Q: The target is a YlxR domain-containing protein from Corynebacterium: MSEGTCTSVPSQGPVRTCIASRRTLPVQRLLRCVAVRDGDGADATVRVVPDPRRRLPGRGAWITPTVEAYETAVQRRAFARALHVPADADTQLVLEHIGAAKEKETDY

The starting binder is a nanobody: QVQLQESGGGLVQPGGSLRLSCAASGSVSSILNRGWYRQPPGKQREWVATINKKGRAVYADSVKGRFAISRDNAKNTVYLQMNDLKPEDTAVYYCNALQPGAISWGQGTQVTVSS

In silico complex, binder last:
């Protein structure tokens, strides 16, 4: 009945599962993505957008912010499954963010 | 099931231009995205540009405004037009193609920008 030894959870805060790798990681290591409708009409274009500040409402999909993980998610239709959106939803803004975000100290 | 072959690499001086091609063969109708990547000497491979099935292109910040990805569906070929080349653009350039359940890569073509 001893207290936990090496099984203590690290003090890193909340974790989420990456939709590409299915591995559970601290949220600091992941990019949140959400689905948004683009335009005013019904059935307007559905886009998956990056939410690096975790402020957008709705269901989130979490992904390791690497191009490899992005491509895995696309070819496995993981964004569509996780966000309940059509398979042809436009995910290009997520890729654009991943390729750009490393060059600026937005969160430092 | 998809084979990719890059071509068009070579030696070019700073400020010059080069056009890479990536021809696809095999089960090409299921391709979702086509992309270009590069591996500079001694560095990890990095993303350059991607074009999706609807023709929308996105670019890495380091090449935006200088490089253009395009496609010719009749030839199953994507191109990377590289303008205003700089020494840091020196790398082996790879193309890829995403299909449901698979990612295919080309063998790479060397681009050298020498001062």
């Amino acid at each position: 009945m001893s207290e936990g030894t090496c099984t203590s959870v690290p003090s890193q805060g909340p974790v989420r599962t990456c939709i590409a790798s299915r591995r559970t990681l601290p949220v600091q290591r992941l990019l949140r993505c959400v689905a948004v409708r683009d335009g005013d009409g019904a059935d307007a274009t559905v886009r998956v957008v990056p939410d690096p500040r975790r402020r957008l409402p709705g269901r989130g999909a979490w992904i390791t912010p690497t191009v490899e993980a992005y491509e895995t998610a696309v070819q496995r239709r993981a964004f569509a499954r996780a966000l309940h959106v059509p398979a042809d939803a436009d995910t290009q803004l997520v890729l654009e963010h991943i390729g750009a975000a490393k060059e600026k100290e937005t969160d430092y | 099931q998809v084979q990719l072959q890059e071509s068009g690499g070579g030696l070019v001086q700073p400020g010059g231009s080069l056009r890479l091609s990536c021809a696809a063969s095999g089960s090409v109708s299921s391709i979702l995205n086509r992309g270009w990547y590069r591996q500079p000497p001694g560095k990890q491979r990095e993303w350059v540009a991607t074009i999706n099935k609807k023709g929308r292109a996105v670019y890495a910040d380091s090449v935006k405004g200088r490089f253009a990805i395009s496609r010719d569906n009749a030839k199953n070929t994507v191109y990377l037009q590289m303008n205003d080349l700089k020494p840091e653009d020196t790398a082996v350039y790879y193309c890829n193609a995403l299909q449901p359940g698979a990612i295919s890569w080309g063998q790479g073509t060397q681009v050298t920008v020498s001062s």

Where does it sit?

A: It covers two helical stretches of the target, Val67 to Gln75 and Gln92 to Glu103, and nearby loops. Nanobody numbering is sequential, not an antibody scheme. All structures and outcomes here are computed, with no experimental confirmation. Each variant is made from and compared with the reference, the best design so far.

Q: What does Arg56Tyr/Asn96Asp do?

A: In CDR2, Arg56 forms a salt bridge with target Asp90 and contacts Gln92. In CDR3, Asn96 hydrogen-bonds to target Glu71. Predicted affinity is far lower, and no reliable pose emerges. Asp96 may repel the glutamate, though the mutations are not separated.

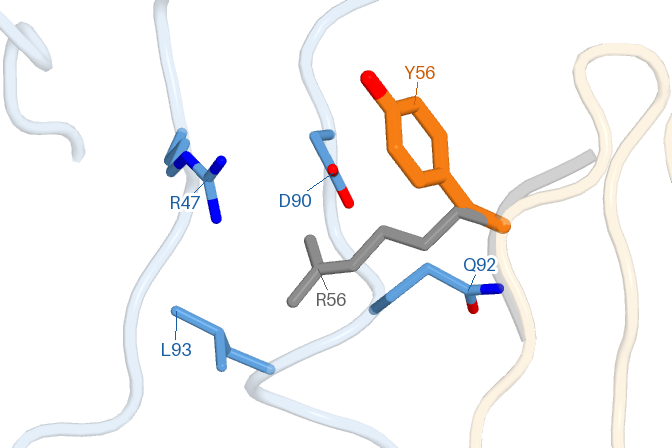
Arg56Tyr overlaid on the reference pose near target Arg47, Asp90 and Gln92, with the old side chain gray, the new orange and target residues blue. Throughout, dashed lines are the polar contacts of just the one model drawn; the text goes by what most predictions agree on, which may be fewer bonds.

Q: And Ile51Pro/Ala102Leu?

A: Ile51 in CDR2 grazes target Gln92, while Ala102 in CDR3 makes a backbone hydrogen bond to target Gln75. The pair is predicted to be very damaging, leaving the binder's placement uncertain. Proline could distort the strand, or leucine may fit poorly.

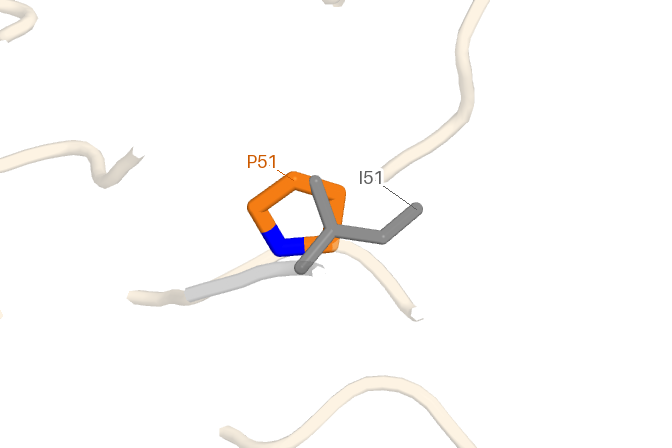
Ile51Pro overlaid on the reference pose, with no target residue close enough to draw.

Q: What about Asn96Leu/Ile103Leu, both in CDR3?

A: Asn96 bonds to target Glu71, and Ile103 rests against Glu71 and Gln75. The variant scores level with the reference, which stays. The pose shifts: Leu96 only brushes Glu71 and Leu103 keeps Gln75. New hydrogen bonds from binder Asn33 and Asn52 to target Gln92 may offset the losses.

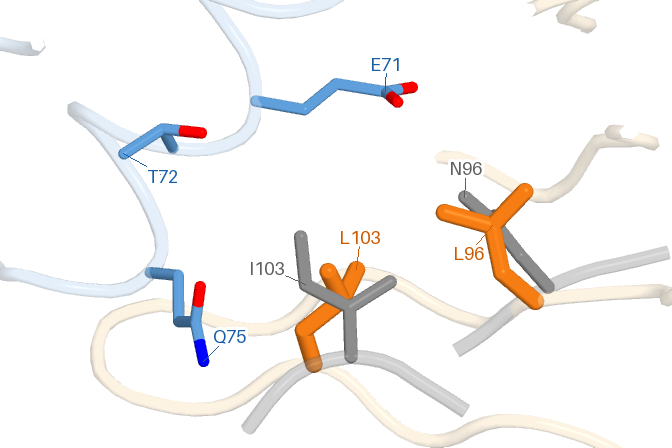
Asn96Leu/Ile103Leu beside target Glu71, Thr72 and Gln75.

Q: How does Asn33Trp/Lys54Pro fare?

A: Asn33 in CDR1 lightly touches target Tyr70, Val74 and Gln92; Lys54 in CDR2 has no steady partner. The variant is predicted to bind far more weakly, without a dependable pose. Tryptophan may be too bulky, or proline may strain the loop.

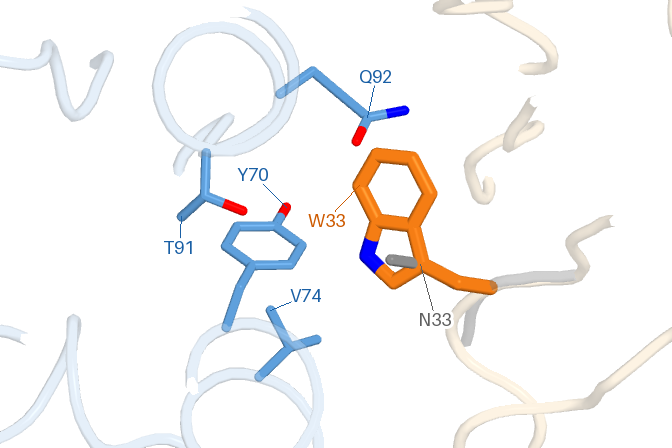
Asn33Trp overlaid on the reference pose near target Tyr70, Val74, Thr91 and Gln92.

Q: What happens with Asn33Gln/Asn52Phe/Pro100Thr?

A: Asn33 scarcely reaches target Tyr70, Asn52 in CDR2 lies against Gln92, and Pro100 in CDR3 skims Gln75 and Arg77. The modelled interface improves, making this the reference. Gln33 hydrogen-bonds to Tyr70, Phe52 covers Gln92 and Leu95, and Thr100 meets Arg77. Longer reach and added nonpolar contact probably outweigh binder Arg56 losing its salt bridge, but no mutation can be credited alone.

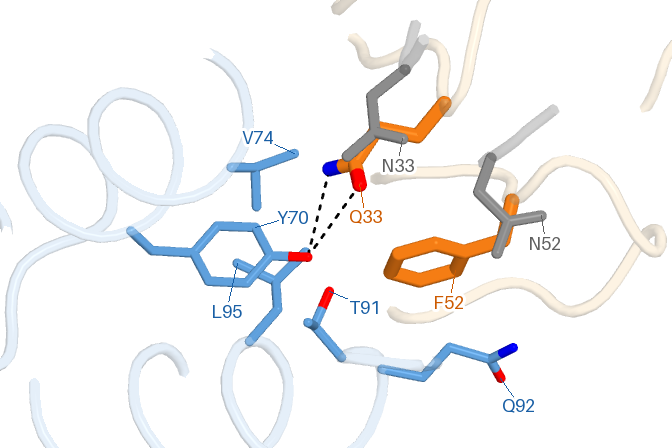
Asn33Gln/Asn52Phe with target Tyr70, Val74, Gln92 and Leu95.

Q: And Val58Ile/Gly101Asp?

A: Val58 in CDR2 contacts target Leu95 and Glu96, and Gly101 in CDR3 bonds backbone to backbone with target Gln75. The modelled interface deteriorates sharply. Ile58 keeps both partners, but the pose shifts and binder residues 101 and 102 lose their bonds to Gln75. The loop may need glycine's flexibility to approach the helix.

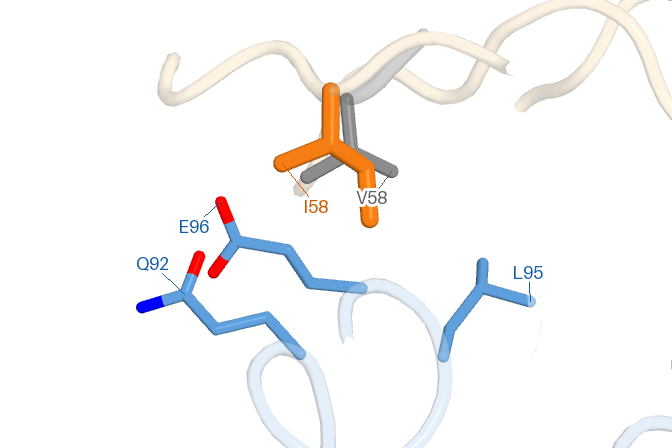
Val58Ile beside target Gln92, Leu95 and Glu96.

Q: What does Gln33Met/Phe52Val do?

A: Gln33 bonds to target Tyr70, and Phe52 spans Gln92 and Leu95. This variant scores far below the reference. Met33 touches Tyr70 without the hydrogen bond, and the shorter Val52 keeps only Gln92. Losing a polar link and nonpolar cover together is a plausible cause.

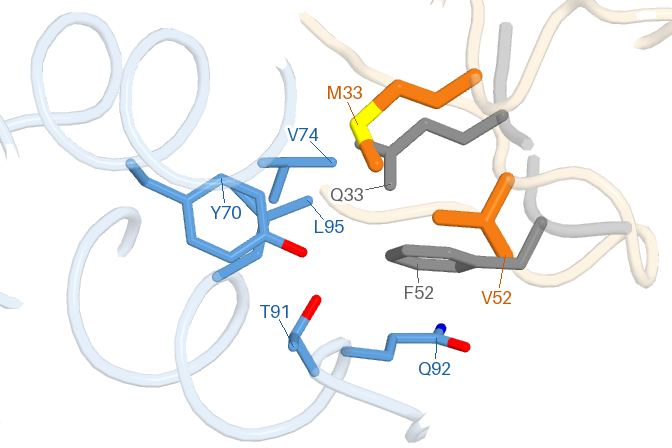
Gln33Met/Phe52Val with target Tyr70, Val74, Gln92 and Leu95.

Q: How about Arg56Asn/Leu98Ile?

A: Arg56 now leans on target Gln92, and Leu98 in CDR3 on Glu71 and Val74. Predicted affinity is higher, so both mutations enter the reference. Asn56 hydrogen-bonds to Gln92, Ile98 adds target Gln75, and binder Lys64 pairs with target Glu96. A short polar group may suit the glutamine's amide, while isoleucine's branching may fit the helix.

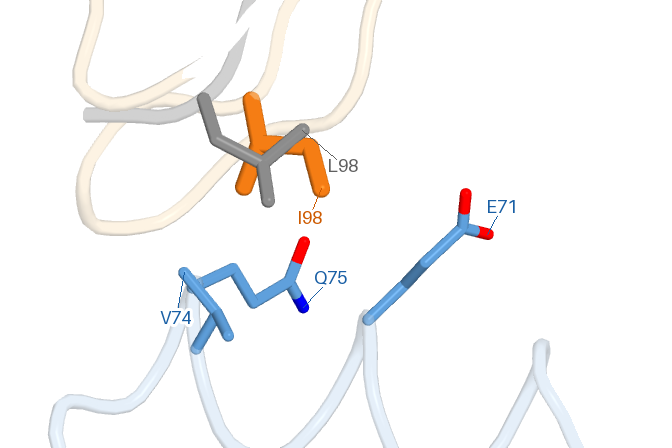
Leu98Ile beside target Glu71, Val74 and Gln75.

Q: What comes of Val58Ile/Ala102Ser?

A: Val58 sits against target Gln92 and Leu95, while Ala102 hardly touches Gln75. The pair is predicted to be tolerated, with no gain, and is not kept. Ile58 adds target Glu96, and Ser102 stays peripheral. This suggests Gly101Asp caused the earlier drop, although the reference has changed since.

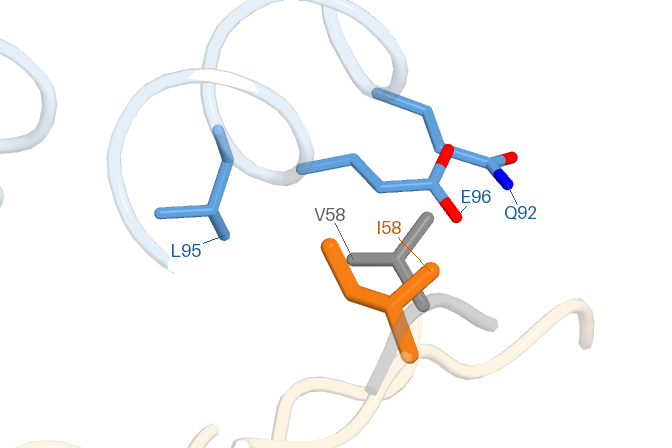
Val58Ile with target Gln92, Leu95 and Glu96.

Q: And Asn56Gln/Ile98Gly?

A: Asn56 bonds to target Gln92, and Ile98 nestles among Glu71, Val74 and Gln75. Predicted affinity is much lower, and the pose is unresolved. Glycine removes a central nonpolar side chain, a likely cost, though the longer Gln56 may contribute.

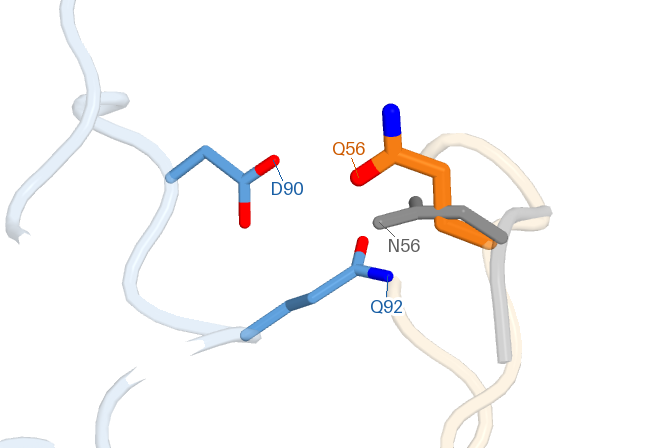
Asn56Gln overlaid on the reference pose near target Asp90 and Gln92.

Q: What about Asn96Tyr/Ile98Lys?

A: Both original residues contact target Glu71, with Ile98 also on Val74 and Gln75. The combination is predicted to be severely damaging and yields no trustworthy pose. Lysine could in principle pair with the glutamate, but burying its charge beside a bulky tyrosine may cost more.

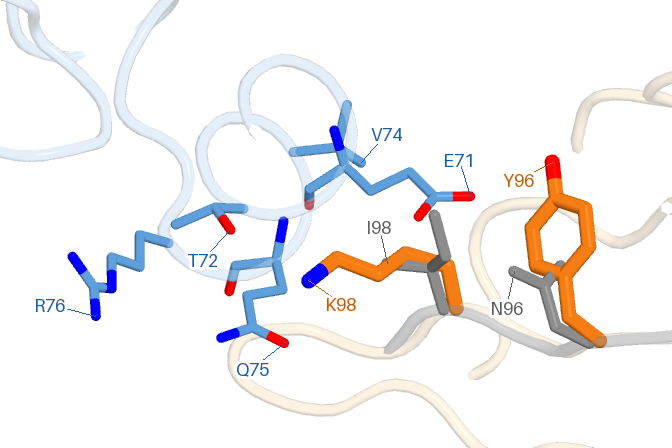
Asn96Tyr/Ile98Lys overlaid on the reference pose near target Glu71, Val74 and Gln75.

Q: How does Gln33Tyr/Ala102Thr compare?

A: Gln33 bonds to target Tyr70 and lies against Val74; Ala102 grazes Gln75. The variant scores far below the reference and cannot be placed reliably. As with tryptophan, a ring at binder position 33 may crowd the site, though neither appears alone.

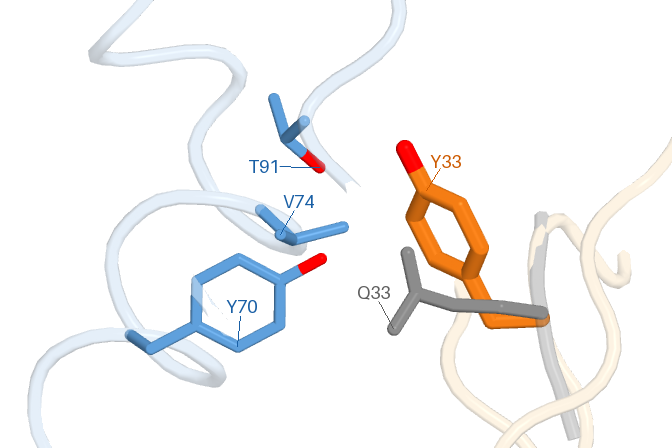
Gln33Tyr overlaid on the reference pose near target Tyr70, Val74 and Thr91.

Q: What does Leu32Tyr/Val58Ser/Ile103Thr do?

A: Leu32 in CDR1 brushes target Val74, Val58 contacts Gln92 and Leu95, and Ile103 contacts Glu71 and Gln75. Predicted affinity is about unchanged, and the reference stands. Tyr32 reaches target Val74, Arg77 and Ala87, while Ser58 hydrogen-bonds to Gln92 and Glu96. Thr103 loses most of its contact, and binder Asn96 its bond, so gains and losses seem to cancel.

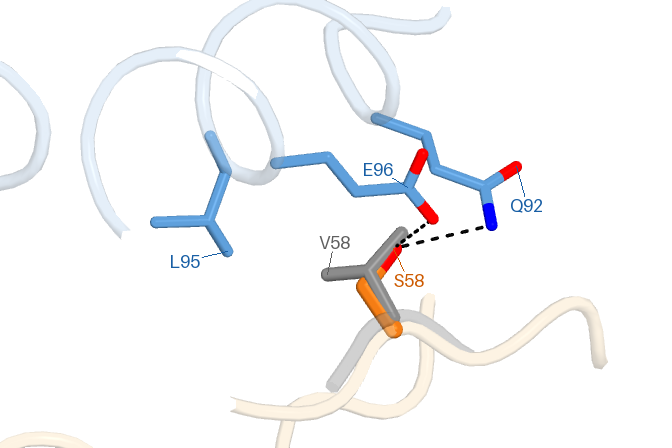
Val58Ser beside target Gln92, Leu95 and Glu96.

Q: And Phe52Leu/Thr100Ala?

A: Phe52 rests on target Gln92, and Thr100 now hydrogen-bonds to target Arg77. These mutations are predicted to be tolerated but are not carried forward. Leu52 and Ala100 touch the same partners, suggesting that neither the aromatic ring nor that hydrogen bond is essential.

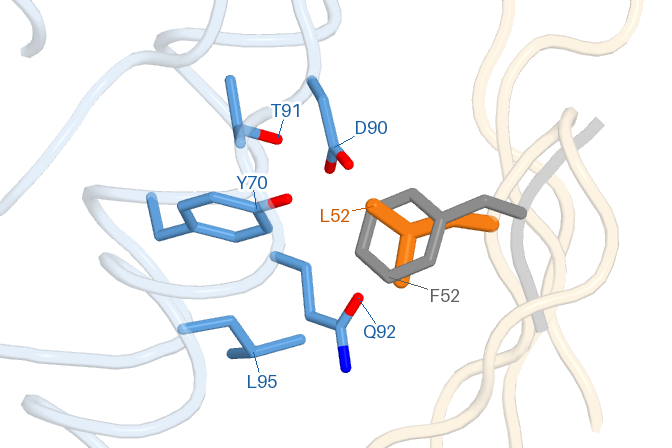
Phe52Leu with target Tyr70, Gln92 and Leu95.

Q: What happens with Ile98Phe/Thr100Tyr?

A: Ile98 contacts target Glu71, Val74 and Gln75, and Thr100 bonds to Arg77. The modelled interface deteriorates greatly. Phe98 retains only Glu71, Tyr100 lies against Arg77, and binder Asn96 and Ile103 lose their hold on Glu71. The rings probably keep CDR3 from seating closely.

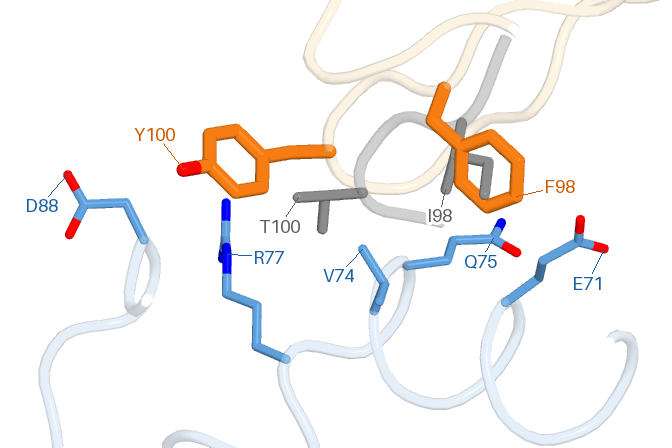
Ile98Phe/Thr100Tyr beside target Glu71, Val74, Gln75 and Arg77.

Q: How about Ile98Leu/Ile103Thr?

A: Both isoleucines touch target Glu71 and Gln75, and Ile98 also meets Val74. The variant scores about the same, leaving the reference in place. Leu98 gives up Gln75, while Thr103 hydrogen-bonds to it, perhaps in compensation. Either branched side chain seems workable at binder position 98.

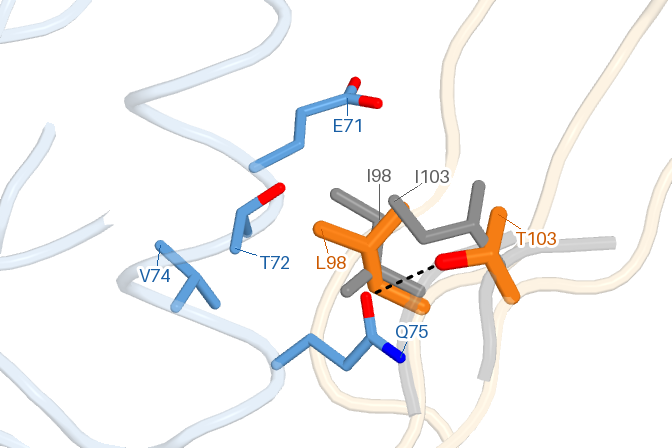
Ile98Leu/Ile103Thr with target Glu71, Val74 and Gln75.

Q: What does Gln33Asn/Asn56Arg, restoring two starting residues, do?

A: Gln33 bonds to target Tyr70, and Asn56 to target Gln92. The variant is predicted to bind more weakly. Asn33 only skims Tyr70 and Val74, and Arg56 touches Gln92 without bonding. Side-chain length appears to matter for placing these polar groups.

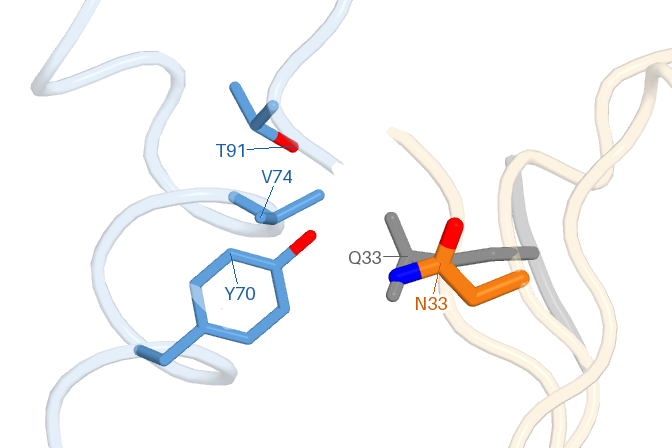
Gln33Asn beside target Tyr70, Val74 and Thr91.

Q: And Gln33Arg/Ala102Leu?

A: Gln33 engages target Tyr70 and Val74, while Ala102 just reaches Gln75. Predicted affinity is far lower. Yet Arg33 hydrogen-bonds to target Tyr70 and Thr91, and Leu102 remains marginal. Some framework contacts disappear, including binder Trp47 against target Gly99, but the contacts do not clearly explain so large a drop.

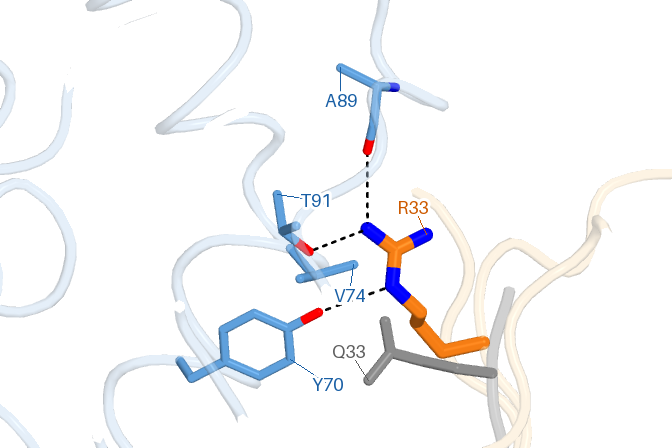
Gln33Arg with target Tyr70, Val74, Ala89 and Thr91.

Q: What about Leu32Ile/Asn56Ser?

A: Leu32 grazes target Val74, and Asn56 bonds to target Gln92. The pair is predicted to be advantageous and joins the reference. Ile32 settles against Val74, Ser56 keeps the hydrogen bond, and binder Lys54 gains a salt bridge to target Asp90 as Lys64 loses its own. Closer packing and more room around serine may both help.

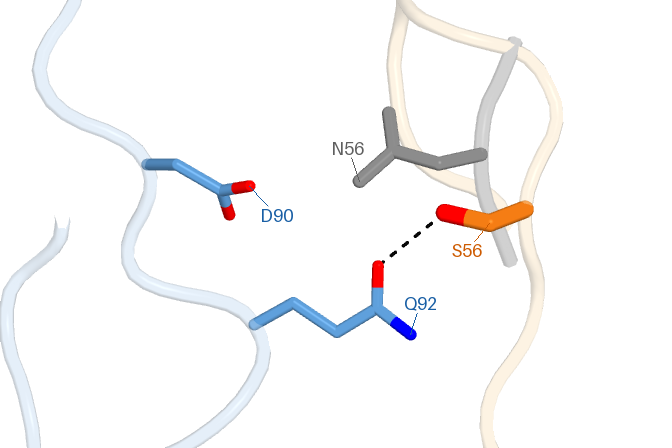
Asn56Ser beside target Asp90 and Gln92.

Q: Which design comes out best overall?

A: The one carrying Leu32Ile/Asn33Gln/Asn52Phe/Arg56Ser/Leu98Ile/Pro100Thr: QVQLQESGGGLVQPGGSLRLSCAASGSVSSIIQRGWYRQPPGKQREWVATIFKKGSAVYADSVKGRFAISRDNAKNTVYLQMNDLKPEDTAVYYCNAIQTGAISWGQGTQVTVSS

It is predicted to bind far more tightly than the starting nanobody, with a confidently modelled interface.

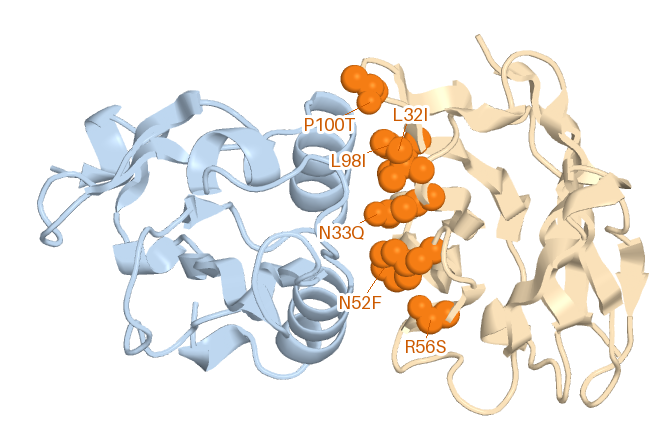
The whole final complex, with the target pale blue, the binder pale orange and side chains that differ from the start as orange spheres.

Q: What does this target want from a binder?

A: Along the target helix bearing Tyr70, Glu71, Val74 and Gln75, the predictions favor a hydrogen-bonding glutamine at binder position 33, branched nonpolar side chains at 32 and 98, and glycine at 101 for a close backbone approach. Around target Gln92 and Leu95, they favor phenylalanine or leucine at 52 and a short polar residue at 56. Binder Tyr37, Trp47 and Thr50 contact target Val67, Glu71 and Leu95 between them, but no variant tests their importance.

Binder positions 58, 100 and 103 accept some variety, and the bonds made by Lys64 and Asn96 appear dispensable. The predictions disfavor variants with rings, methionine or arginine at 33, valine at 52, aspartate or tyrosine at 96, glycine, lysine or phenylalanine at 98, aspartate at 101, leucine at 102, or prolines in CDR2. Since every variant combines mutations, each of these preferences remains an inference.